Mutating a nanobody against a Pseudoxanthomonas receiver domain protein

The target is a response regulator receiver domain-containing protein from Pseudoxanthomonas indica.

Target sequence: MMMTKHEPATQARLLLVEDDAALAEVTTDLLRSFGHAVVHANSVRKALELARSREFDLAVLDVNVDNHLVFPVARKLGIAGVPFMFMSGTPGTAVPSEFRGRPFLFKPYRPRDMLRTLSTLTLKAG

Starting nanobody, numbered sequentially along the chain: EVQLVESGGGLVQPGGSLRLSCAASGYSISSFLMGWYRQAPGKGREFVAAILDDGITNYADSVKGRFTISRDNSKNTVYLQMNSLRAEDTAVYYCAAFDFSDVYKQYWGQGTQVTVSS

The predicted pose of the binder on its target:
């Protein structure tokens, strides 16, 4: 039996930006199992649309999404005051200096490291 | 294969306490994410509490300060201490184990009924 796809209205809403469908599925399950309400975008375009039309409490952003860099999404979230972290599988990708202090998690990562990093971003809840 | 058996549910008055146990067998749960989830009649299953292998926890807002999740890896068991129970806590409580180590797997118990009634 699996946990049903149910998002209570009071839980933190997390934007996950990831183009790899299999990784997105596992990552979503991980985040939901730890109590996050997850909305997934598989492209920068979709992520920008969601960030404009919805409110998020935090986000997990893959740096390279479907051959586009995620930084326009990160910039919009930053303006909105939404805490976020990056995930990257590509060392050496130039990161704009405006994001220097944001957490990064390099792939492959351990699930505990992602959840721990997210917990520090949501210190108000902890 | 991991099997999970919940126990400790029952009928309790508002303001009372219960301690749920989730005993695992078949494999060690020491590296798993463990959680408690509940389903009230006519509603979807909702998150209650979770605990990582290193002890980091998270709780639903509705139970913070009243419920405490803990684990005892030497007994392959996870607990949910429920204090200051309310009628809205009435539900079937499920224990779940999530293995993210190699091949993602999840395991669920059969559930234990908690009824909070005057």
């Amino acid at each position: 039996m699996m946990m049903t796809k149910h998002e209570p209205a009071t839980q933190a809403r997390l934007l996950l930006v990831e183009d790899d469908a299999a990784l997105a599925e596992v990552t979503t399950d991980l985040l939901r199992s730890f109590g996050h309400a997850v909305v997934h975008a598989n492209s920068v375009r979709k992520a920008l649309e969601l960030a404009r039309s919805r409110e998020f409490d935090l986000a997990v952003l893959d740096v390279n999404v479907d051959n586009h860099l995620v930084f326009p999404v990160a910039r919009k979230l930053g303006i909105a005051g939404v805490p976020f972290m990056f995930m990257s599988g590509t060392p050496g990708t130039a990161v704009p200096s405006e994001f220097r202090g944001r957490p990064f998690l390099f792939k492959p990562y351990r699930p505990r490291d992602m959840l721990r990093t997210l917990s520090t971003l949501t210190l108000k809840a902890g | 294969e991991v099997q999970l058996v919940e126990s400790g549910g029952g009928l309790v008055q508002p303001g009372g306490s219960l301690r749920l146990s989730c005993a695992a067998s078949g494999y060690s749960i020491s590296s798993f994410l463990m959680g408690w989830y509940r389903q009230a009649p006519g509603k979807g299953r909702e998150f209650v509490a979770a605990i990582l292998d290193d002890g980091i926890t998270n709780y639903a807002d509705s139970v913070k300060g009243r419920f405490t999740i803990s684990r005892d890896n030497s007994k392959n068991t996870v607990y949910l201490q429920m204090n200051s129970l309310r009628a809205e806590d009435t539900a079937v409580y499920y224990c779940a184990a999530f293995d993210f180590s190699d091949v993602y797997k999840q395991y669920w118990g059969q559930g234990t009924q908690v009824t909070v009634s005057s």

Every structure and binding effect here is a computed prediction, with nothing measured at the bench.

1. What does N58Y do in the nanobody's CDR2, where Asn58 rests against target Phe34 and hydrogen-bonds to its backbone? Prediction: binding is much weaker, and the candidate has no reliable placement on the target. Tyrosine is probably unable to reproduce the short-range hydrogen bond made by the asparagine amide.

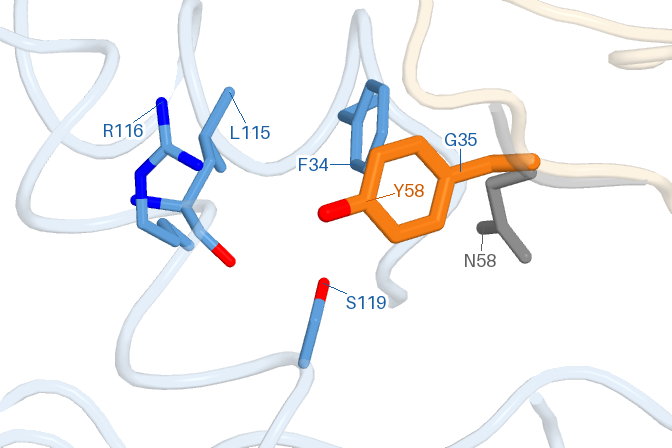
N58Y is overlaid on the parent's pose near target Phe34 and Gly35, with the old side chain gray, the new one orange and target residues blue. In every panel, a dashed line is a polar contact in that particular model; the discussion ignores those that don't recur across predictions.

2. How do L33I, F100L and Y104Q fare together? In CDR1, Leu33 touches target Ser33 and Phe34. In CDR3, Phe100 touches target Asp29, Leu30 and Pro111, and Tyr104 also meets Asp29. Prediction: the set is neutral for binding, so the parent sequence stays. Ile33 keeps the same partners, while Leu100 only grazes Pro111. Gln104 hydrogen-bonds to Asp29 and binder Val103 settles against Asp29 and Leu30, which may offset the lost packing.

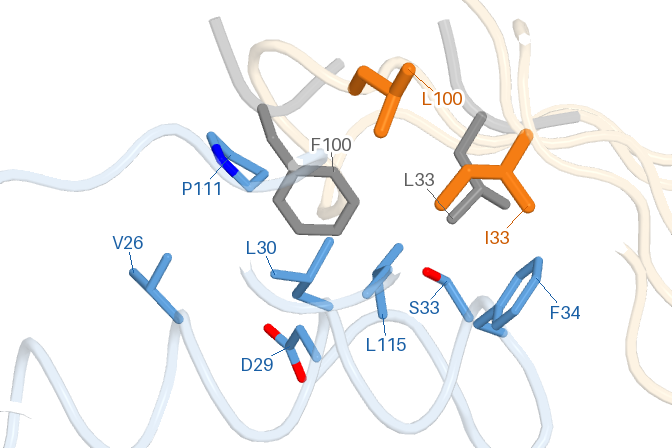
L33I and F100L are shown with target Leu30, Ser33, Phe34 and Pro111.

3. What about L52H, D54Y and F98S? In CDR2, Leu52 lies against target Phe34 and Leu115, and Asp54 forms a salt bridge with target Arg116. CDR3's Phe98 touches target Ser33. Prediction: the mutations greatly weaken binding, leaving no dependable bound arrangement. Losing hydrophobic packing and a charge pair could explain this, though the three effects cannot be separated.

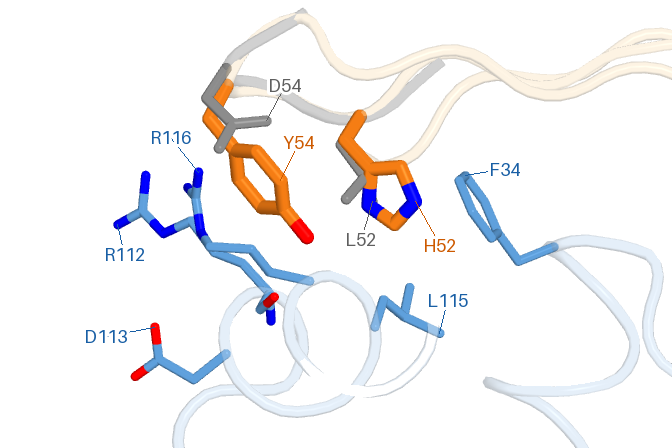
L52H and D54Y are overlaid on the parent's pose beside target Phe34, Leu115 and Arg116.

4. What happens with three new aromatics, L33W, L52Y and Q106F? Both leucines contact target Phe34, while Gln106 in CDR3 has no steady partner. Prediction: this combination is highly deleterious, and how it would dock is unresolved. The larger rings may crowd the space around Phe34.

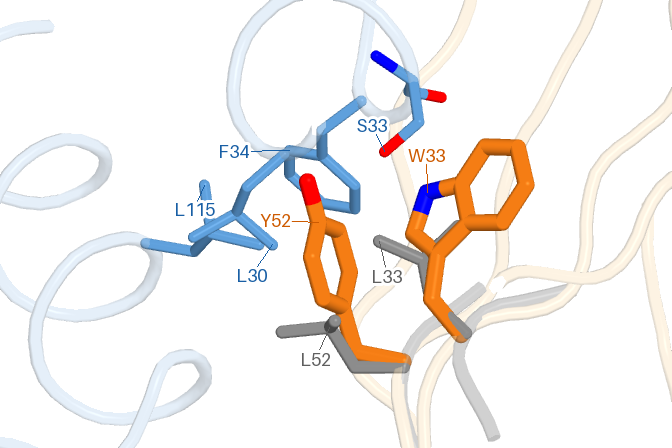
L52Y and L33W are overlaid on the parent's pose near target Ser33, Phe34 and Leu115.

5. How does binding respond to L52G, N58S and Y104R? Leu52 and Asn58 both meet target Phe34, and Tyr104 leans on target Asp29. Prediction: binding is far weaker, with no convincing complex. Glycine removes a hydrophobic side chain and serine may fall short of the backbone hydrogen bond, but no single mutation can be blamed.

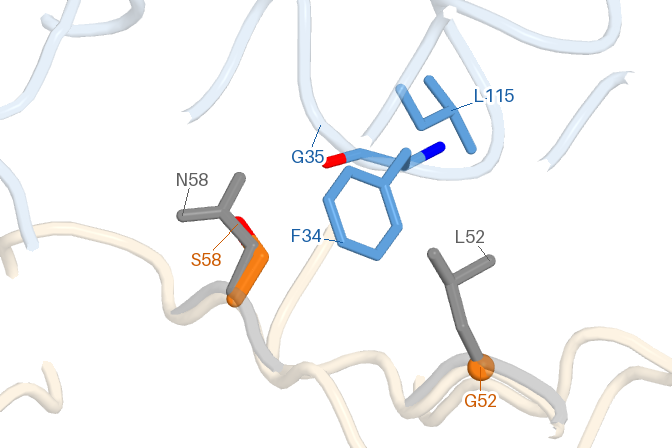
N58S and L52G are overlaid on the parent's pose by target Phe34, Gly35 and Leu115.

6. What is the effect of T57E, at a CDR2 threonine that only brushes target Phe34? Prediction: it is harmless but brings no clear gain, and it is not kept. Glu57 makes the same glancing contact, suggesting that this side chain contributes little.

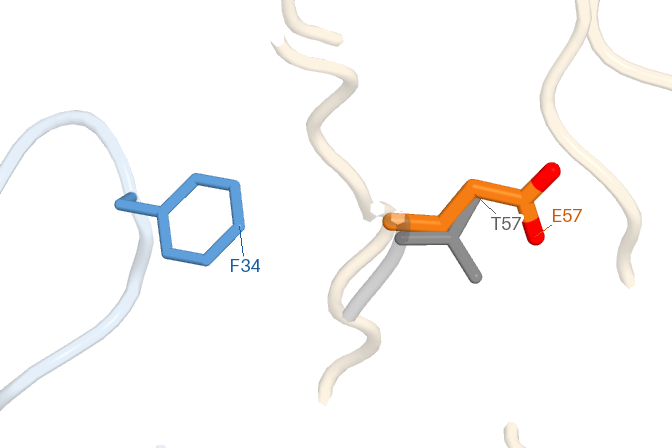
T57E is shown beside target Phe34.

7. What follows from L33K, F98P and Y104F? Leu33 touches target Ser33 and Phe34, Phe98 shares Ser33, and Tyr104 meets target Asp29. Prediction: the trio is very harmful to binding, and the nanobody cannot be placed with confidence. A buried lysine charge or a proline distorting the base of CDR3 could be responsible.

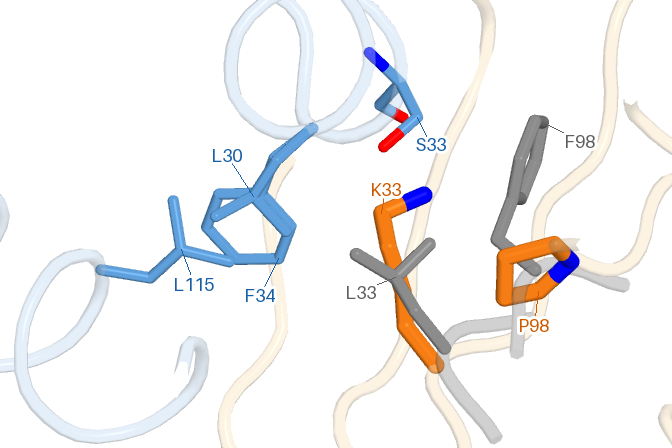
L33K and F98P are overlaid on the parent's pose near target Leu30, Ser33 and Phe34.

8. How do L33A, A50P and D54E compare with the parent sequence? Leu33 and CDR2's Ala50 both contact target Phe34, while Asp54 pairs with target Arg116. Prediction: they weaken binding. The nanobody shifts, with Pro50 against target Ser33 and Phe34, Ala33 just grazing target Pro111, and Glu54 unpaired. In the framework, Tyr37 loses its hydrogen bond to the Ser33 backbone, and Phe47 moves from target Phe34 and Gly35 to Ser33. Reshaping this snug patch seems to unseat neighboring contacts.

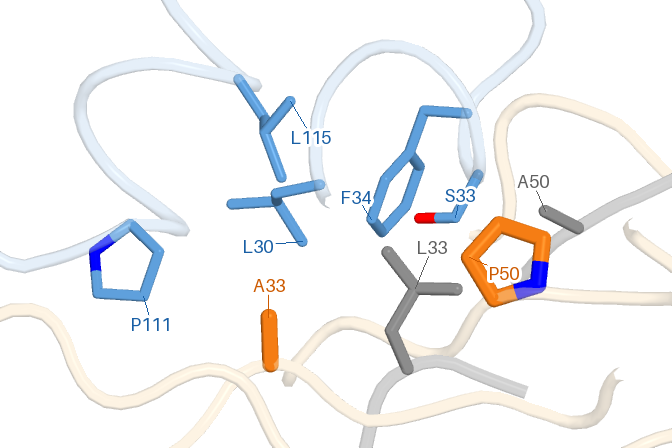
A50P and L33A are shown with target Ser33, Phe34 and Pro111.

9. What do L33Y, I56D and Q106F bring? Leu33 sits on target Ser33 and Phe34, CDR2's Ile56 lies against target Arg116, and Gln106 has no lasting contact. Prediction: binding is much weaker, and no trustworthy pose emerges. Aspartate might seem a natural partner for arginine, but lost isoleucine packing or crowding by tyrosine may outweigh any attraction.

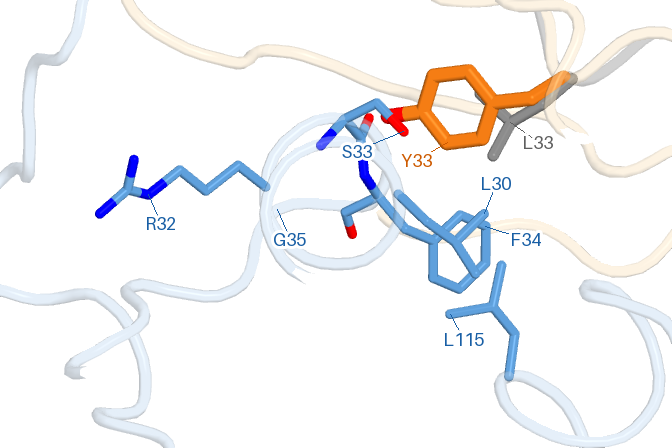
L33Y is overlaid on the parent's pose among target Leu30, Ser33, Phe34 and Leu115.

10. What about Y59H, F100W and Y104R? Tyr59 in CDR2 has no steady contact, Phe100 touches target Asp29, Leu30 and Pro111, and Tyr104 also touches Asp29. Prediction: the set strengthens binding, and this candidate becomes the parent sequence. Trp100 lies against target Pro111, Arg112 and Leu115, Arg104 forms salt bridges with target Glu25 and Asp29, and His59 remains unengaged. Binder Leu33, Leu52 and Val103 gain contacts with target Leu115, Arg116 and Leu30, respectively. The broader ring and the complementary charge are both plausible contributors.

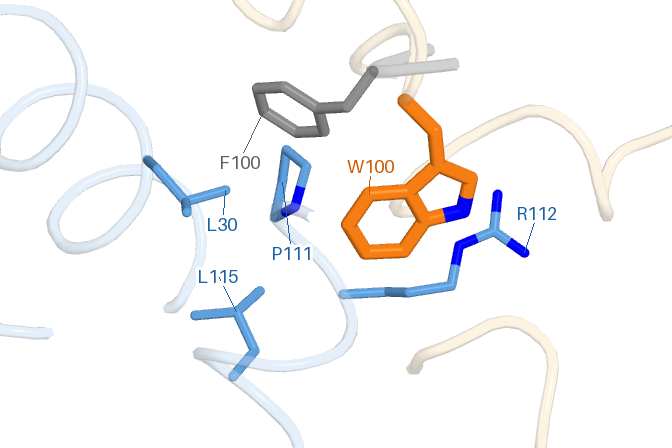
F100W is shown near target Pro111, Arg112 and Leu115, with the earlier nanobody overlaid on the new pose.

11. How do L52F, D54L and F98L fare? Leu52 now touches target Phe34, Leu115 and Arg116, Asp54 pairs with Arg116, and Phe98 meets target Ser33. Prediction: they are strongly deleterious, leaving the binding mode uncertain. Leucine cannot form the salt bridge, and phenylalanine may fit poorly in the space Leu52 fills.

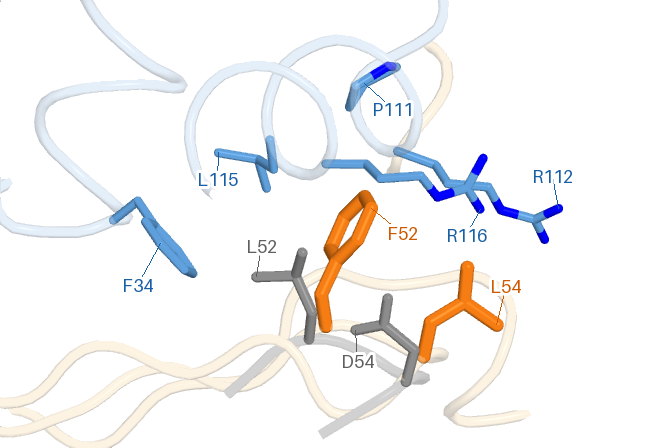
L52F and D54L are shown with target Phe34, Leu115 and Arg116.

12. What does D53E do to the CDR2 aspartate that pairs with target Arg112? Prediction: binding is about the same, so Asp53 stays. The longer glutamate forms salt bridges with both Arg112 and target Arg116. The contacts do not explain why the extra pairing yields no benefit.

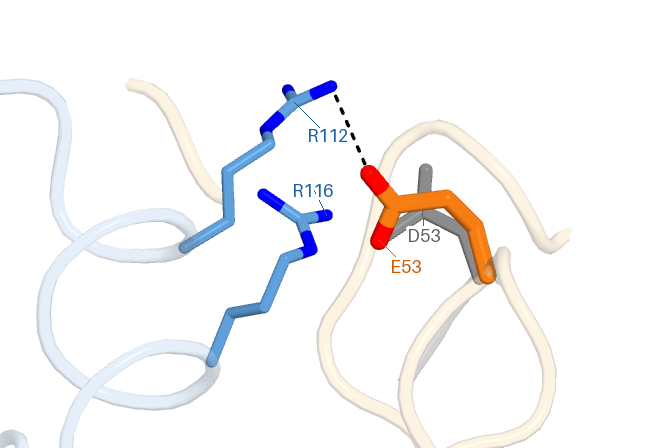
D53E is shown with target Arg112 and Arg116.

13. What happens when F98K replaces the ring resting on target Ser33 with a charged chain? Prediction: the mutation is beneficial for binding, and it joins the parent sequence. Lys98 still touches Ser33 and adds a salt bridge to target Asp29, while binder Asp53 gains one to target Arg116. Lysine likely suits this spot because its hydrocarbon stem preserves packing while its tip reaches the acid.

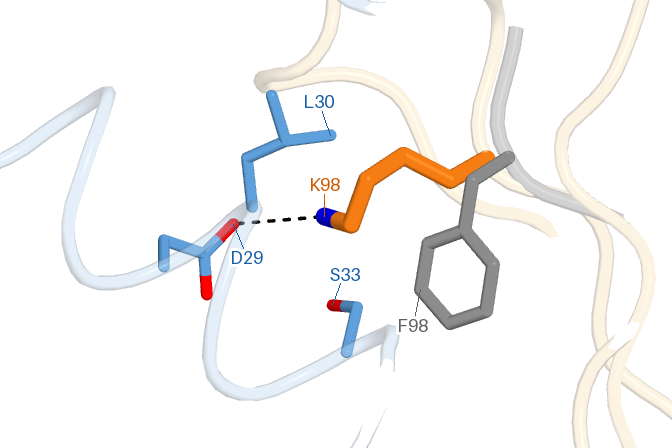
F98K is shown beside target Asp29, Leu30 and Ser33.

14. What comes of S31N, S101E and V103I? Neither Ser31 in CDR1 nor Ser101 in CDR3 has a steady partner, while Val103 touches target Leu30 and Pro111. Prediction: binding is stronger, and all three mutations carry forward. Ile103 keeps both contacts and also reaches target Val26, whereas Asn31 and Glu101 remain unengaged. Fuller hydrophobic packing is the simplest explanation, although V103I is not tested alone.

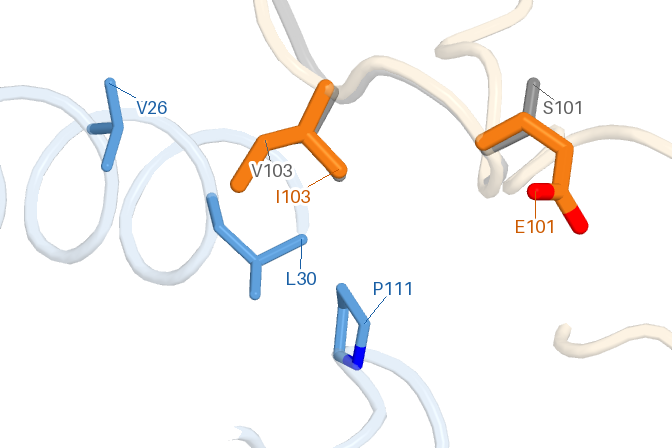
V103I and S101E are shown with target Val26, Leu30 and Pro111.

15. How does binding respond to L52F, N58T and I103L? Leu52 and Asn58 contact target Phe34, and Ile103 covers target Val26, Leu30 and Pro111. Prediction: the combination is very harmful, with no reliable docked structure. These swaps look mild, but they may disturb the fit around Phe34, including the hydrogen bond to its backbone.

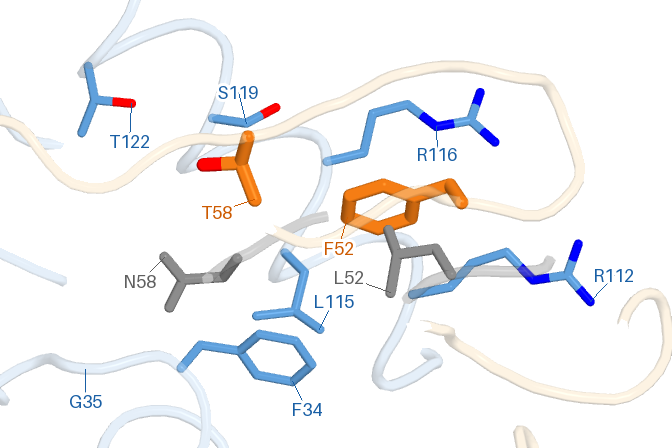
L52F and N58T are shown near target Phe34, Gly35, Leu115 and Arg116.

16. What does L33F do alone, where Leu33 touches target Ser33, Phe34 and Leu115? Prediction: it weakens binding, so leucine stays. Phe33 keeps all three partners, but binder Leu52 loses target Arg116 and binder Trp100 loses Leu115. The ring probably nudges its neighbors out of place.

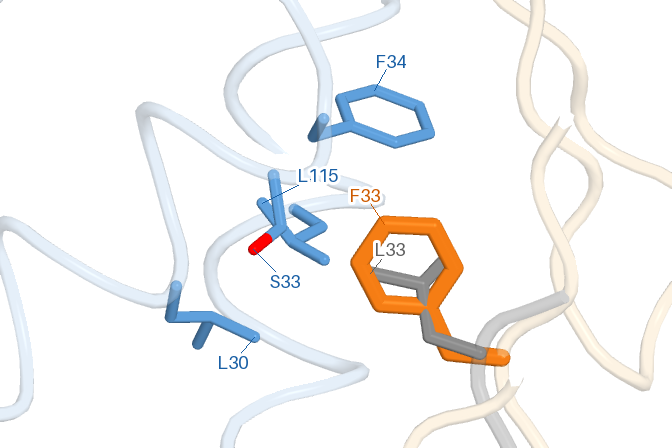
L33F is shown among target Leu30, Ser33, Phe34 and Leu115.

The best design is candidate 14, which carries S31N, Y59H, F98K, F100W, S101E, V103I and Y104R. Its predicted binding is far stronger than the starting nanobody's, and its interface is modelled with confidence.

Final sequence: EVQLVESGGGLVQPGGSLRLSCAASGYSISNFLMGWYRQAPGKGREFVAAILDDGITNHADSVKGRFTISRDNSKNTVYLQMNSLRAEDTAVYYCAAKDWEDIRKQYWGQGTQVTVSS

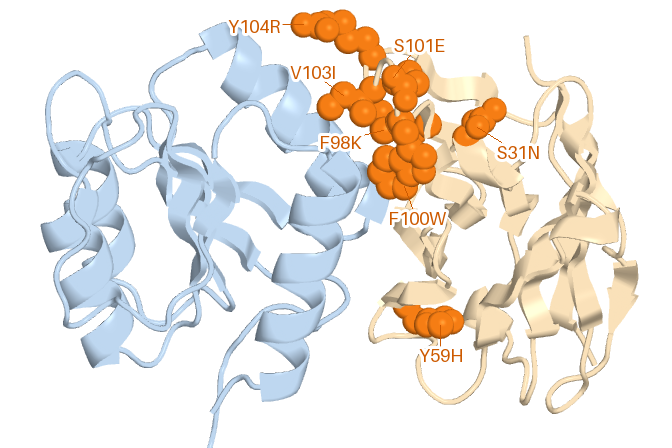
The final complex shows the target in pale blue and the nanobody in pale orange, with side chains that differ from the start as orange spheres.

The predictions favor a binder that fits closely around target Ser33, Phe34 and Leu115. That means a medium aliphatic side chain at binder position 33, supported by Phe47, Ala50 and Leu52, with Tyr37 and Asn58 hydrogen-bonding to the target backbone. Beside this core, acids at binder positions 53 and 54 complement target Arg112 and Arg116, and position 53 accepts either aspartate or glutamate.

In CDR3, the best-supported gain is Lys98, facing target Asp29. The predictions also favor a broad aromatic at 100, isoleucine at 103 and arginine at 104, though each arrives with other mutations. Arg104's role is the least certain, since in the final complex it only touches target Val26.

The changes to avoid are aromatic bulk at binder position 33 and replacement of Asn58. Leu52 and Asp54 are also best left alone: every candidate that alters either has weaker predicted binding, although neither is changed in isolation.